# Fitting an antibody to a Streptomyces helix-turn-helix regulator

The surface this antibody Fv covers is mostly helical, with a tryptophan and a methionine set among arginines and acidic residues. It belongs to a helix-turn-helix transcriptional regulator from Streptomyces, possibly one domain of the full protein.

Target: MPPQDHPTWLLDERRALGDRIRERRMWRDLTQEKLAERAGVSRDTVQRIERGTSDPRYSQLARIARALDTPLAELLS

Starting design: VH: EVQLVQSGAEVKKPGASVKVSCKASGYTFTDHNMHWVRQAPGQGLEWIGGILVKRGKTFYRRKFQGRVTMTADTSTSTVYMELSSLRSEDTAVYYCARSVKQGMPLSYWGQGTLVTVSS VL: DVQVTQSPSSLSASVGDRVTITCRSSESIFGINEFGVVSWYLHKPGKAPQLLIYEASKRASGVPDRFSGSGSGTDFTLTISSLQPEDFATYYCQQPFFTTITFGQGTKVEIK

The predicted pose of the binder on its target:
């Protein structure tokens, strides 16, 4: 049974997004701490987004995409 | 000392496949990514793709998507690159190379493997 | 696709000359210039490529100080301040794009 405020498709998309971010971060040989430093967000923010346990703000995604040297669209697809 | 040792030269016919190995030593294998780069006669260096060894995730240059498969065997510290549907233009020296920093500088290179595709 | 072009494609120079090679991308690379991720390689026939410069301007371990790198934006340079006989080689720049790597076409340096 999905959570009342989170339909299954949304949770699946958050997990997929988190996986793409983690893979890109590891591909560039970056720690969560280093990605957070570059993006100007907390390490906990990176961790929660990568795990799919939070709904990231557009500004956080944009900052993370820039820190990974990738268009935001590449993270969303 | 870091070493990348590749399998020996191969001669193949068009339409066949080739699988080149790259055995790593001198470092923790799962801590670093591995890349494959080739050079055809008279041509420059061409990146083919790479593998995130710890997770097995691969990234390929678009022109090789569908023809290349990269795998890693952590028990032998070996990365493999398989290129299928070979053509004469795939004749090249194939290198494995290990990245070390953001931007993917390739600090350590294998000795190269000549793959010749001829009828 | 973003193209990476080196200039010149080849050159001949004398020992002691100052040599400059440029590397230009066809368009501004999203994010890349902010973090300076350009690398330069030396490649001799029959040998594996050798990393010379990373992060646009940092010399790799064991690389002589006559090699230097600079640049930003879409334009980067490799300079050899005083060419030596062992510097005969083909030189490549490398710029990452998203999850891929693009090499320049190479610059062959011939010693007179």
């Amino acid at each position: 049974m999905p959570p009342q405020d989170h339909p299954t498709w949304l949770l699946d998309e958050r997990r997929a997004l988190g996986d793409r971010i983690r893979e890109r971060r590891m591909w560039r040989d970056l720690t969560q701490e280093k990605l957070a430093e570059r993006a100007g967000v907390s390490r906990d923010t990176v961790q929660r987004i990568e795990r799919g346990t939070s709904d990231p703000r557009y500004s956080q995604l944009a900052r993370i995409a820039r820190a990974l040297d990738t268009p935001l669209a590449e993270l969303l697809s | 000392e870091v070493q990348l040792v590749q399998s020996g030269a191969e001669v193949k016919k068009p339409g066949a496949s080739v699988k080149v190995s790259c055995k790593a030593s001198g470092y923790t294998f799962t801590d670093h990514n591995m890349h494959w780069v080739r050079q055809a006669p008279g041509q420059g260096l061409e990146w083919i793709g790479g593998i995130l060894v710890k997770r097995g995730k691969t990234f390929y240059r678009r022109k090789f998507q569908g023809r290349v498969t990269m795998t890693a065997d952590t028990s032998t510290s070996t990365v493999y690159m398989e290129l299928s549907s070979l053509r004469s233009e795939d004749t090249a020296v194939y290198y494995c190379a290990r990245s070390v920093k953001q931007g993917m500088p390739l600090s350590y290179w294998g000795q190269g493997t000549l793959v010749t595709v001829s009828s | 696709d973003v193209q990476v072009t080196q200039s010149p494609s080849s050159l001949s120079a004398s020992v002691g000359d100052r040599v400059t090679i440029t590397c230009r991308s066809s368009e501004s690379i999203f994010g890349i210039n902010e973090f300076g991720v350009v690398s330069w390689y030396l490649h001799k026939p029959g040998k594996a490529p050798q990393l010379l410069i990373y992060e646009a301007s940092k010399r790799a371990s064991g690389v002589p100080d006559r090699f230097s790198g600079s640049g930003s934006g879409t334009d980067f340079t490799l300079t050899i301040s005083s060419l030596q006989p062992e510097d005969f080689a083909t030189y490549y720049c490398q710029q990452p794009f998203f999850t891929t790597i693009t090499f320049g076409q190479g610059t062959k340096v011939e010693i007179k």

Every structure and binding change here is computed, and none is measured. Numbering runs sequentially along each chain. Binder residues carry a VH or VL label, and unlabelled residues are the target's. Each mutant is built on the incumbent, the best design so far.

## 1. VL G31K and VL F98W

VL G31 grazes R66 and D69, while VL F98 rests on T70 and P71 and hydrogen-bonds to R28 through its backbone. Once both mutations are in, predicted affinity is lower. VL K31 meets D69, and VL W98 keeps R28 and P71 but loses T70. Either mutation could be responsible.

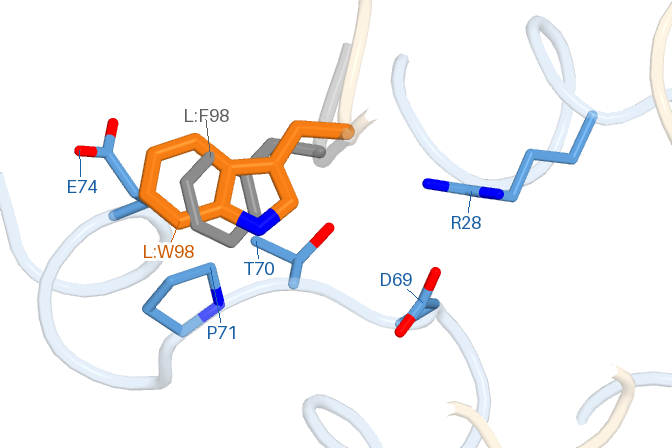
VL F98W, old side chain gray and new orange, with target residues including R28, T70 and P71 in blue. Each close-up shows one of several predicted models, with close polar atoms joined by dashes; the text counts only contacts that most of the models share.

## 2. VH K57L, VL G31S, VL F98S and VL I101K

VH K57 lies against E23, VL G31 near D69 and VL F98 on P71; VL I101 has no stable contact. As a result of these mutations, much predicted affinity is lost. No reliable pose emerges, so the cause stays open.

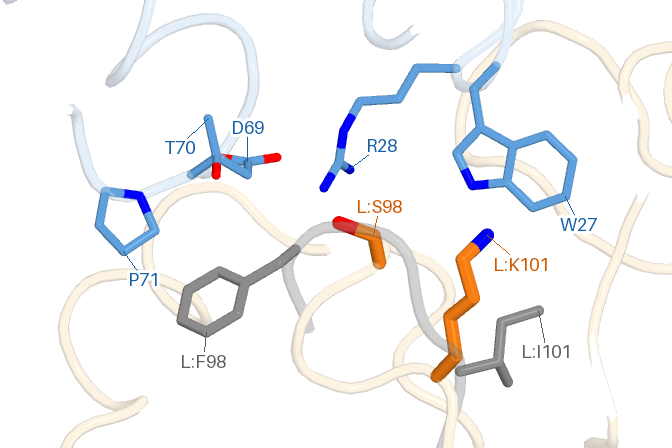
VL F98S and VL I101K, overlaid on the earlier pose, near W27, R28 and P71.

## 3. VH H35Y, VH L52R, VL F98Q and VL T99I

VH H35 and VL T99 both touch W27, VH L52 covers E23 and M26, and VL F98 meets T70 and P71. On this prediction, the set would make binding far weaker. Crowding around W27 is plausible, but the complex is too uncertain to tell.

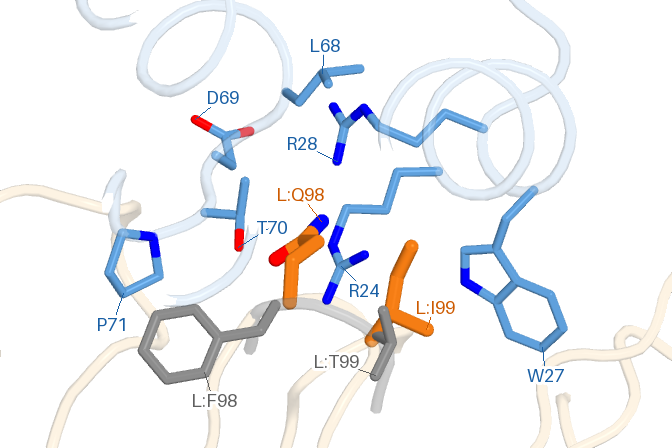
VL F98Q and VL T99I with R24, W27, R28 and P71.

## 4. VL V37H and VL T99M

VL V37 makes no lasting contact; VL T99 touches R24 and W27, with a backbone hydrogen bond to the latter. The predicted call: probably reduced binding. VL H37 gains a hydrogen bond to D69, but VL M99 loses the one to W27. VH N33 and VH K54 also lose packing, and these losses may outweigh the new contacts.

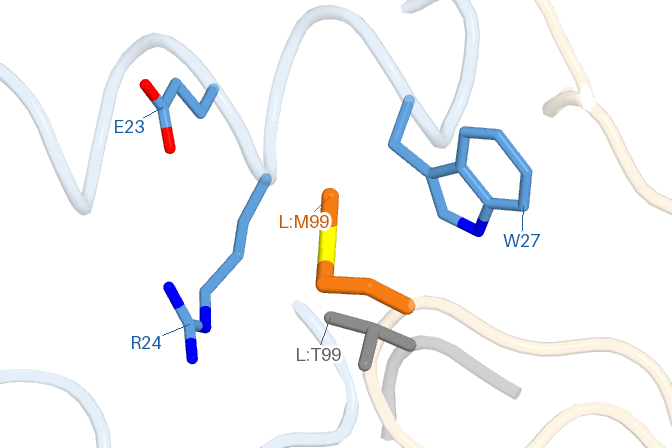
VL T99M beside E23, R24 and W27.

## 5. VH N33G, VH H35I, VH R55F and VH Q102R

VH N33 and VH H35 touch W27, VH R55 lies on M26, and VH Q102 hydrogen-bonds to R38. With these mutations in place, expected affinity is far lower, and no dependable pose forms. VH R102 might repel R38, though its effect is not isolated.

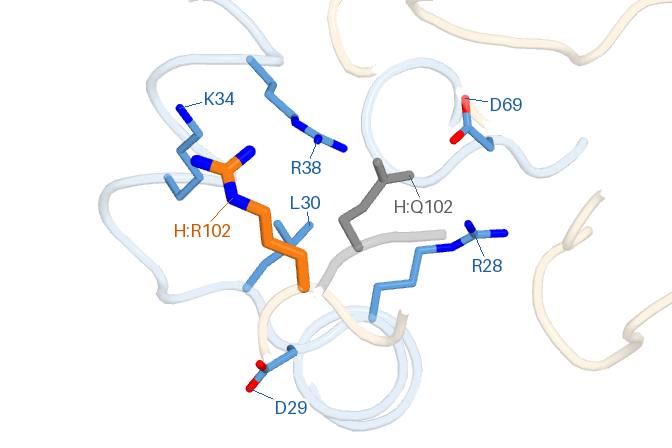
VH Q102R, overlaid on the earlier pose, near L30, K34 and R38.

## 6. VH N33Y

VH N33 sits against W27 and hydrogen-bonds to the backbone of M26 and W27. This single mutation costs a great deal of predicted affinity. The binder cannot be placed reliably; a bulky ring probably cannot replace a short amide so close to the target's backbone.

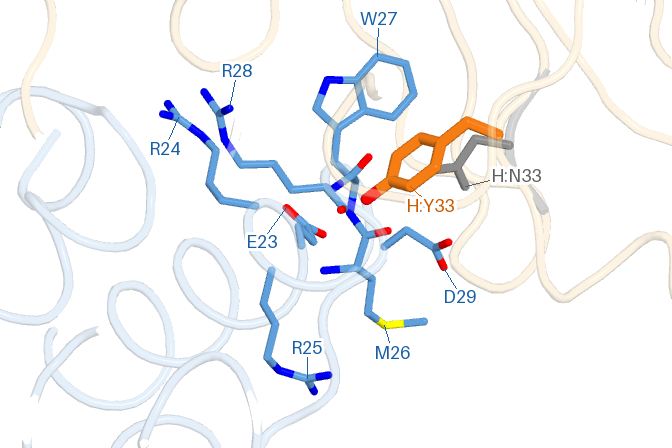
VH N33Y, overlaid on the earlier pose, near M26, W27 and D29.

## 7. VH K101G and VH Q102E

VH K101 brushes R28 and D29, while VH Q102 touches L30 and hydrogen-bonds to R38. As modelled, the pair would make binding stronger, and this mutant becomes the incumbent. VH E102 forms a salt bridge with R38, and the VH G101 backbone hydrogen-bonds to D29. Charge pairing and a more pliable loop may both contribute.

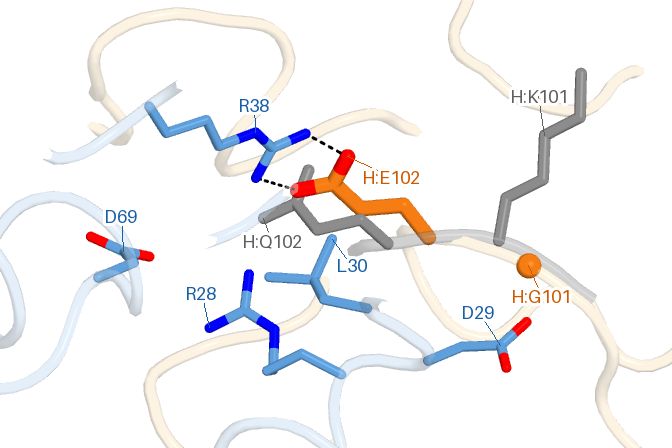
VH Q102E and VH K101G with D29, L30 and R38.

## 8. VH K54P

VH K54, in CDR-H2, leans on M26. The predicted call: essentially no effect, so the incumbent stays. Proline also touches M26, suggesting that this contact needs no positive charge.

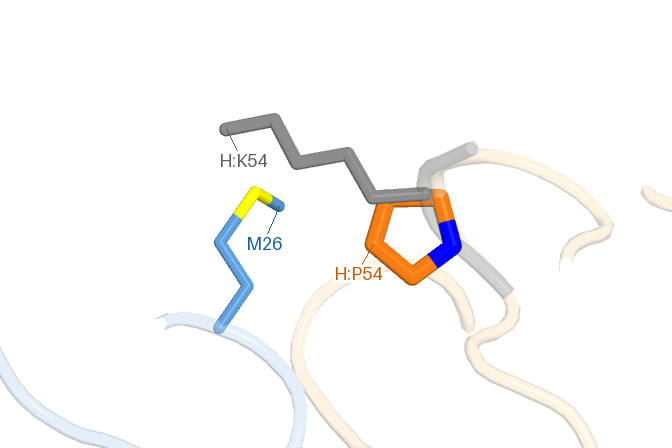
VH K54P beside M26.

## 9. VH N33M, VH F59W, VL F35I and VL T99Y

VH N33, VH F59 and VL T99 surround W27, while VL F35 meets R38 and A67. Once all are replaced, computed affinity is far lower. There is no trustworthy pose, but the larger side chains may leave W27 too little room.

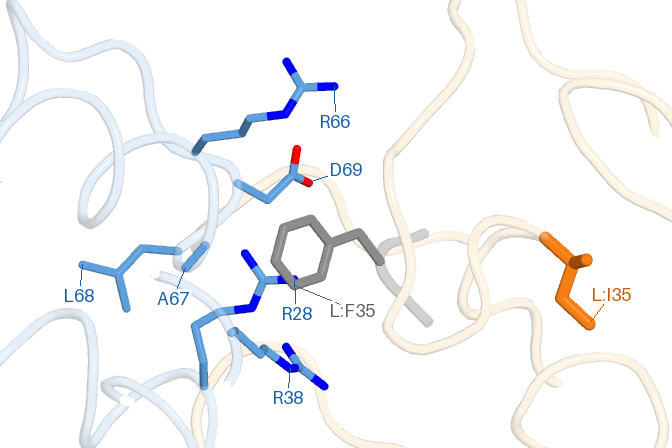
VL F35I, overlaid on the earlier pose, near R38, R66 and A67.

## 10. VH L52F

VH L52 nestles against E23 and M26. With this mutation, much predicted affinity is lost. The ring adds contact with W27, but VH K54 leaves M26, and VH R55 loses the incumbent's salt bridges to D19 and E23. The extra bulk seems to displace CDR-H2.

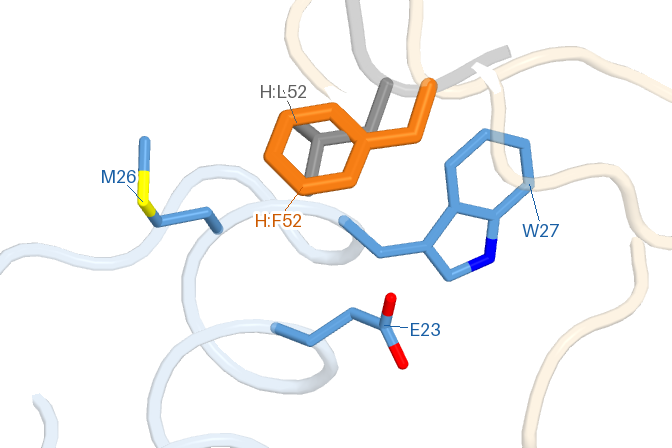
VH L52F with E23, M26 and W27.

## 11. VH I51R

VH I51 only skims W27. On this prediction, arginine would leave binding about the same, and it is not kept. It too scarcely reaches W27, which probably explains the indifference.

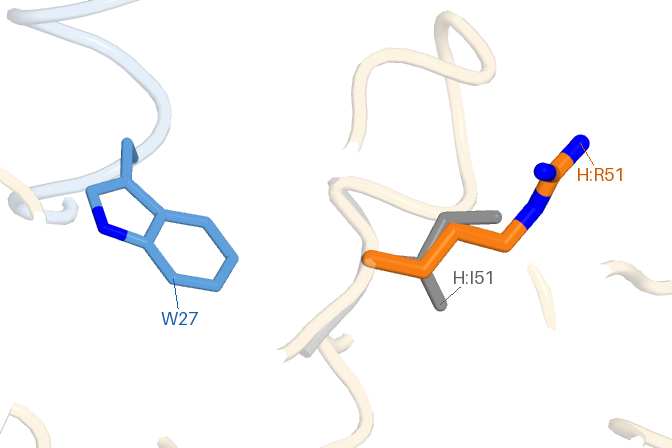
VH I51R near W27.

## 12. VH F59V

VH F59 spans R24 and W27. The predicted call: sharply reduced binding. Valine reaches only W27, and both the VH R55 salt bridge to D19 and the VL T99 hydrogen bond to W27 disappear. The ring may brace neighbouring contacts on both chains.

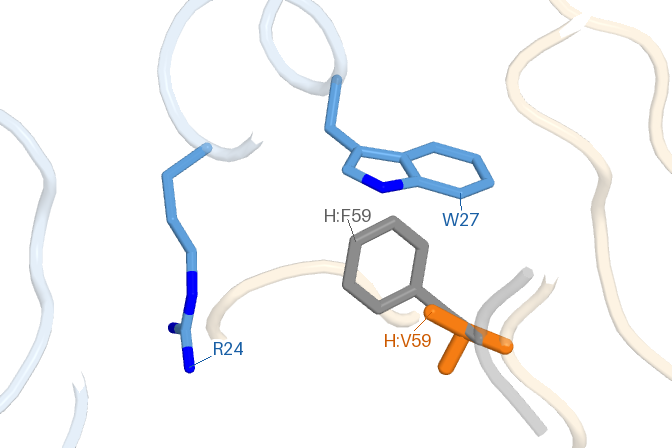
VH F59V with R24 and W27.

## 13. VH L52D

VH L52 offers E23 and M26 a nonpolar surface. With aspartate there, expected affinity is far lower. VH D52 touches W27 instead, while VH K54 loses M26 and VH R55 loses D19. An acid likely suits neither the negative E23 nor the greasy M26.

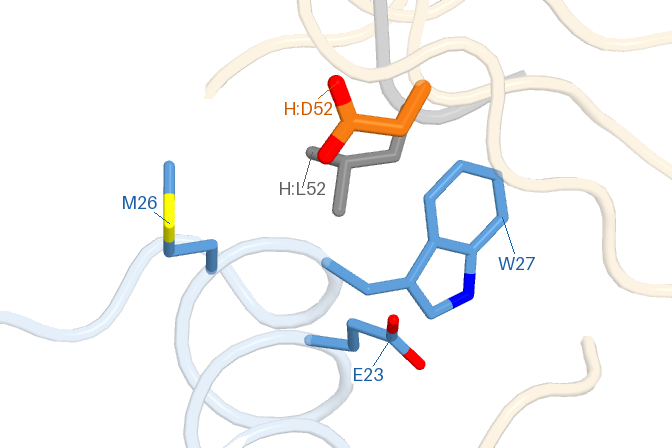
VH L52D with E23, M26 and W27.

## 14. VL F98G

In the incumbent, VL F98 of CDR-L3 rests on P71. As a result of this mutation, predicted affinity is gained, giving a new incumbent. The glycine backbone hydrogen-bonds to R28 and D69. Shedding the ring probably lets the loop settle where its backbone can do the work.

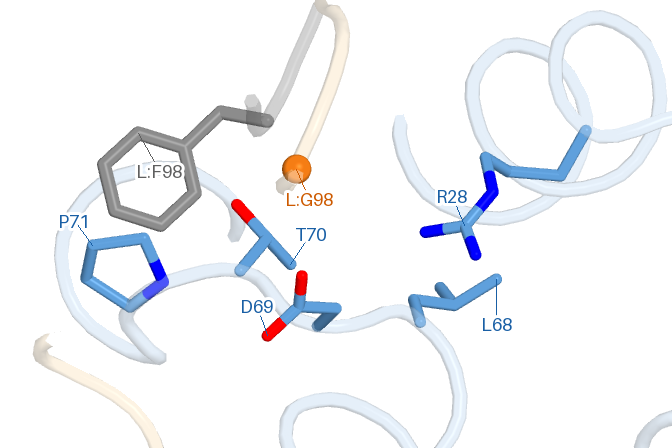
VL F98G with R28, D69 and P71.

## 15. VH L52R and VL S28R

VH L52 contacts E23 and M26, and VL S28 just reaches D69. As modelled, the arginines would make binding weaker. VH R52 forms a salt bridge with E23 and VL R28 with D69, yet VH K54 and VH R55 come off M26, and VH K57 off E23. The new bridges apparently cannot repay that lost packing.

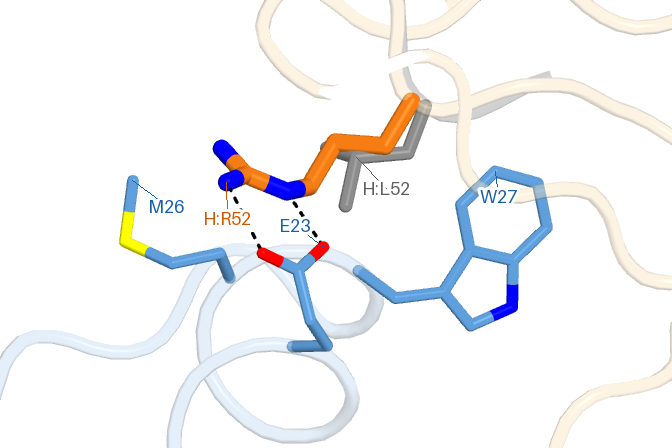
VH L52R with E23, M26 and W27.

## 16. VH L52K and VL E34S

VH L52 sits on E23 and M26, while VL E34 forms a salt bridge with R66. The predicted call: greatly reduced binding. VH K52 touches M26 and W27, its neighbours lose the same packing as in mutant 15, and the R66 bridge is gone. Both mutations plausibly hurt.

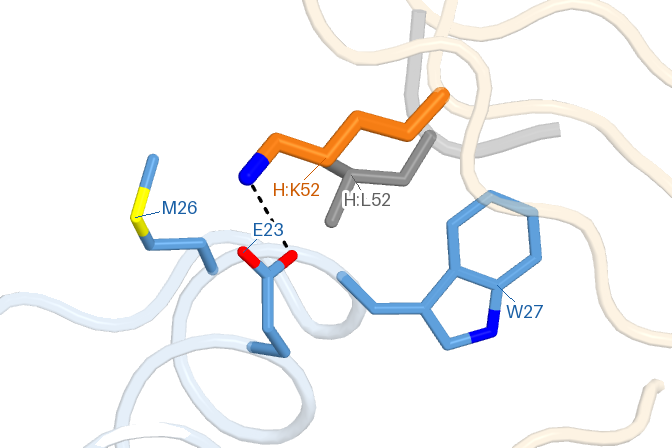
VH L52K with E23, M26 and W27.

## 17. VH K54P, VH V100D, VH P105V and VL F97Y

VH K54 touches M26, VH V100 grazes D29, VL F97 grazes D69, and VH P105 has no consistent contact. Once these mutations are in, predicted affinity is higher, and all are kept.

Their own contacts change little. Elsewhere, VH N33 gains hydrogen bonds to D29 and the M26 backbone, and VH L52 reaches W27, while VH R55 loses M26 and VH G101 its bond to D29. The loops may have shifted subtly, but no single mutation can be credited; VH K54P alone is neutral in mutant 8.

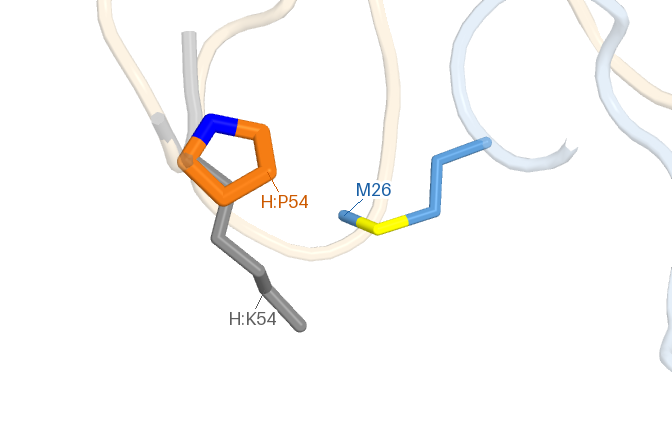
VH K54P next to M26.

## What this target wants

Mutant 17 is the best overall, predicted to bind far better than the start. It carries VH K54P, VH V100D, VH K101G, VH Q102E, VH P105V, VL F97Y and VL F98G.

Final design: VH: EVQLVQSGAEVKKPGASVKVSCKASGYTFTDHNMHWVRQAPGQGLEWIGGILVPRGKTFYRRKFQGRVTMTADTSTSTVYMELSSLRSEDTAVYYCARSDGEGMVLSYWGQGTLVTVSS VL: DVQVTQSPSSLSASVGDRVTITCRSSESIFGINEFGVVSWYLHKPGKAPQLLIYEASKRASGVPDRFSGSGSGTDFTLTISSLQPEDFATYYCQQPYGTTITFGQGTKVEIK

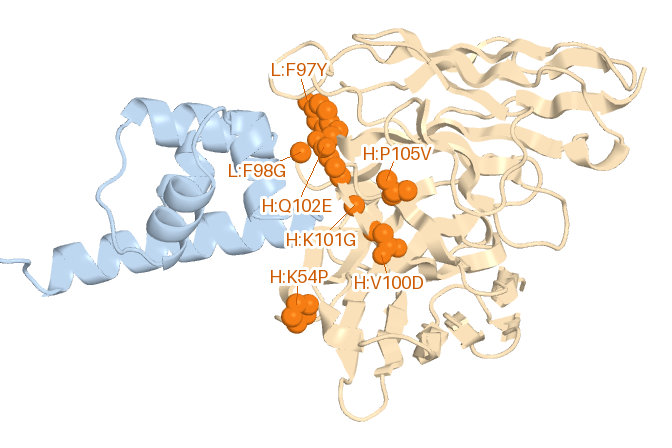
The final complex, target pale blue and binder pale orange, with side chains that differ from the start as orange spheres.

The predictions favor a snug fit around M26 and W27: a small polar amide at VH 33, leucine at VH 52 and an aromatic ring at VH 59, supported by VH H35, VH M104 and VL T99.

Around that core they favor complementary charges, with VH E102 facing R38, VL E34 facing R66, and VH R55 facing D19 and E23. Near the D69 loop, VL F30 supplies packing, and glycine is preferred at VL 98, where the backbone bonds to R28 and D69.

They argue against a bulky ring at VH 33, a bigger or charged residue at VH 52, and a small one at VH 59. Across these models, a new contact is seldom worth having if it costs the neighbouring residues theirs.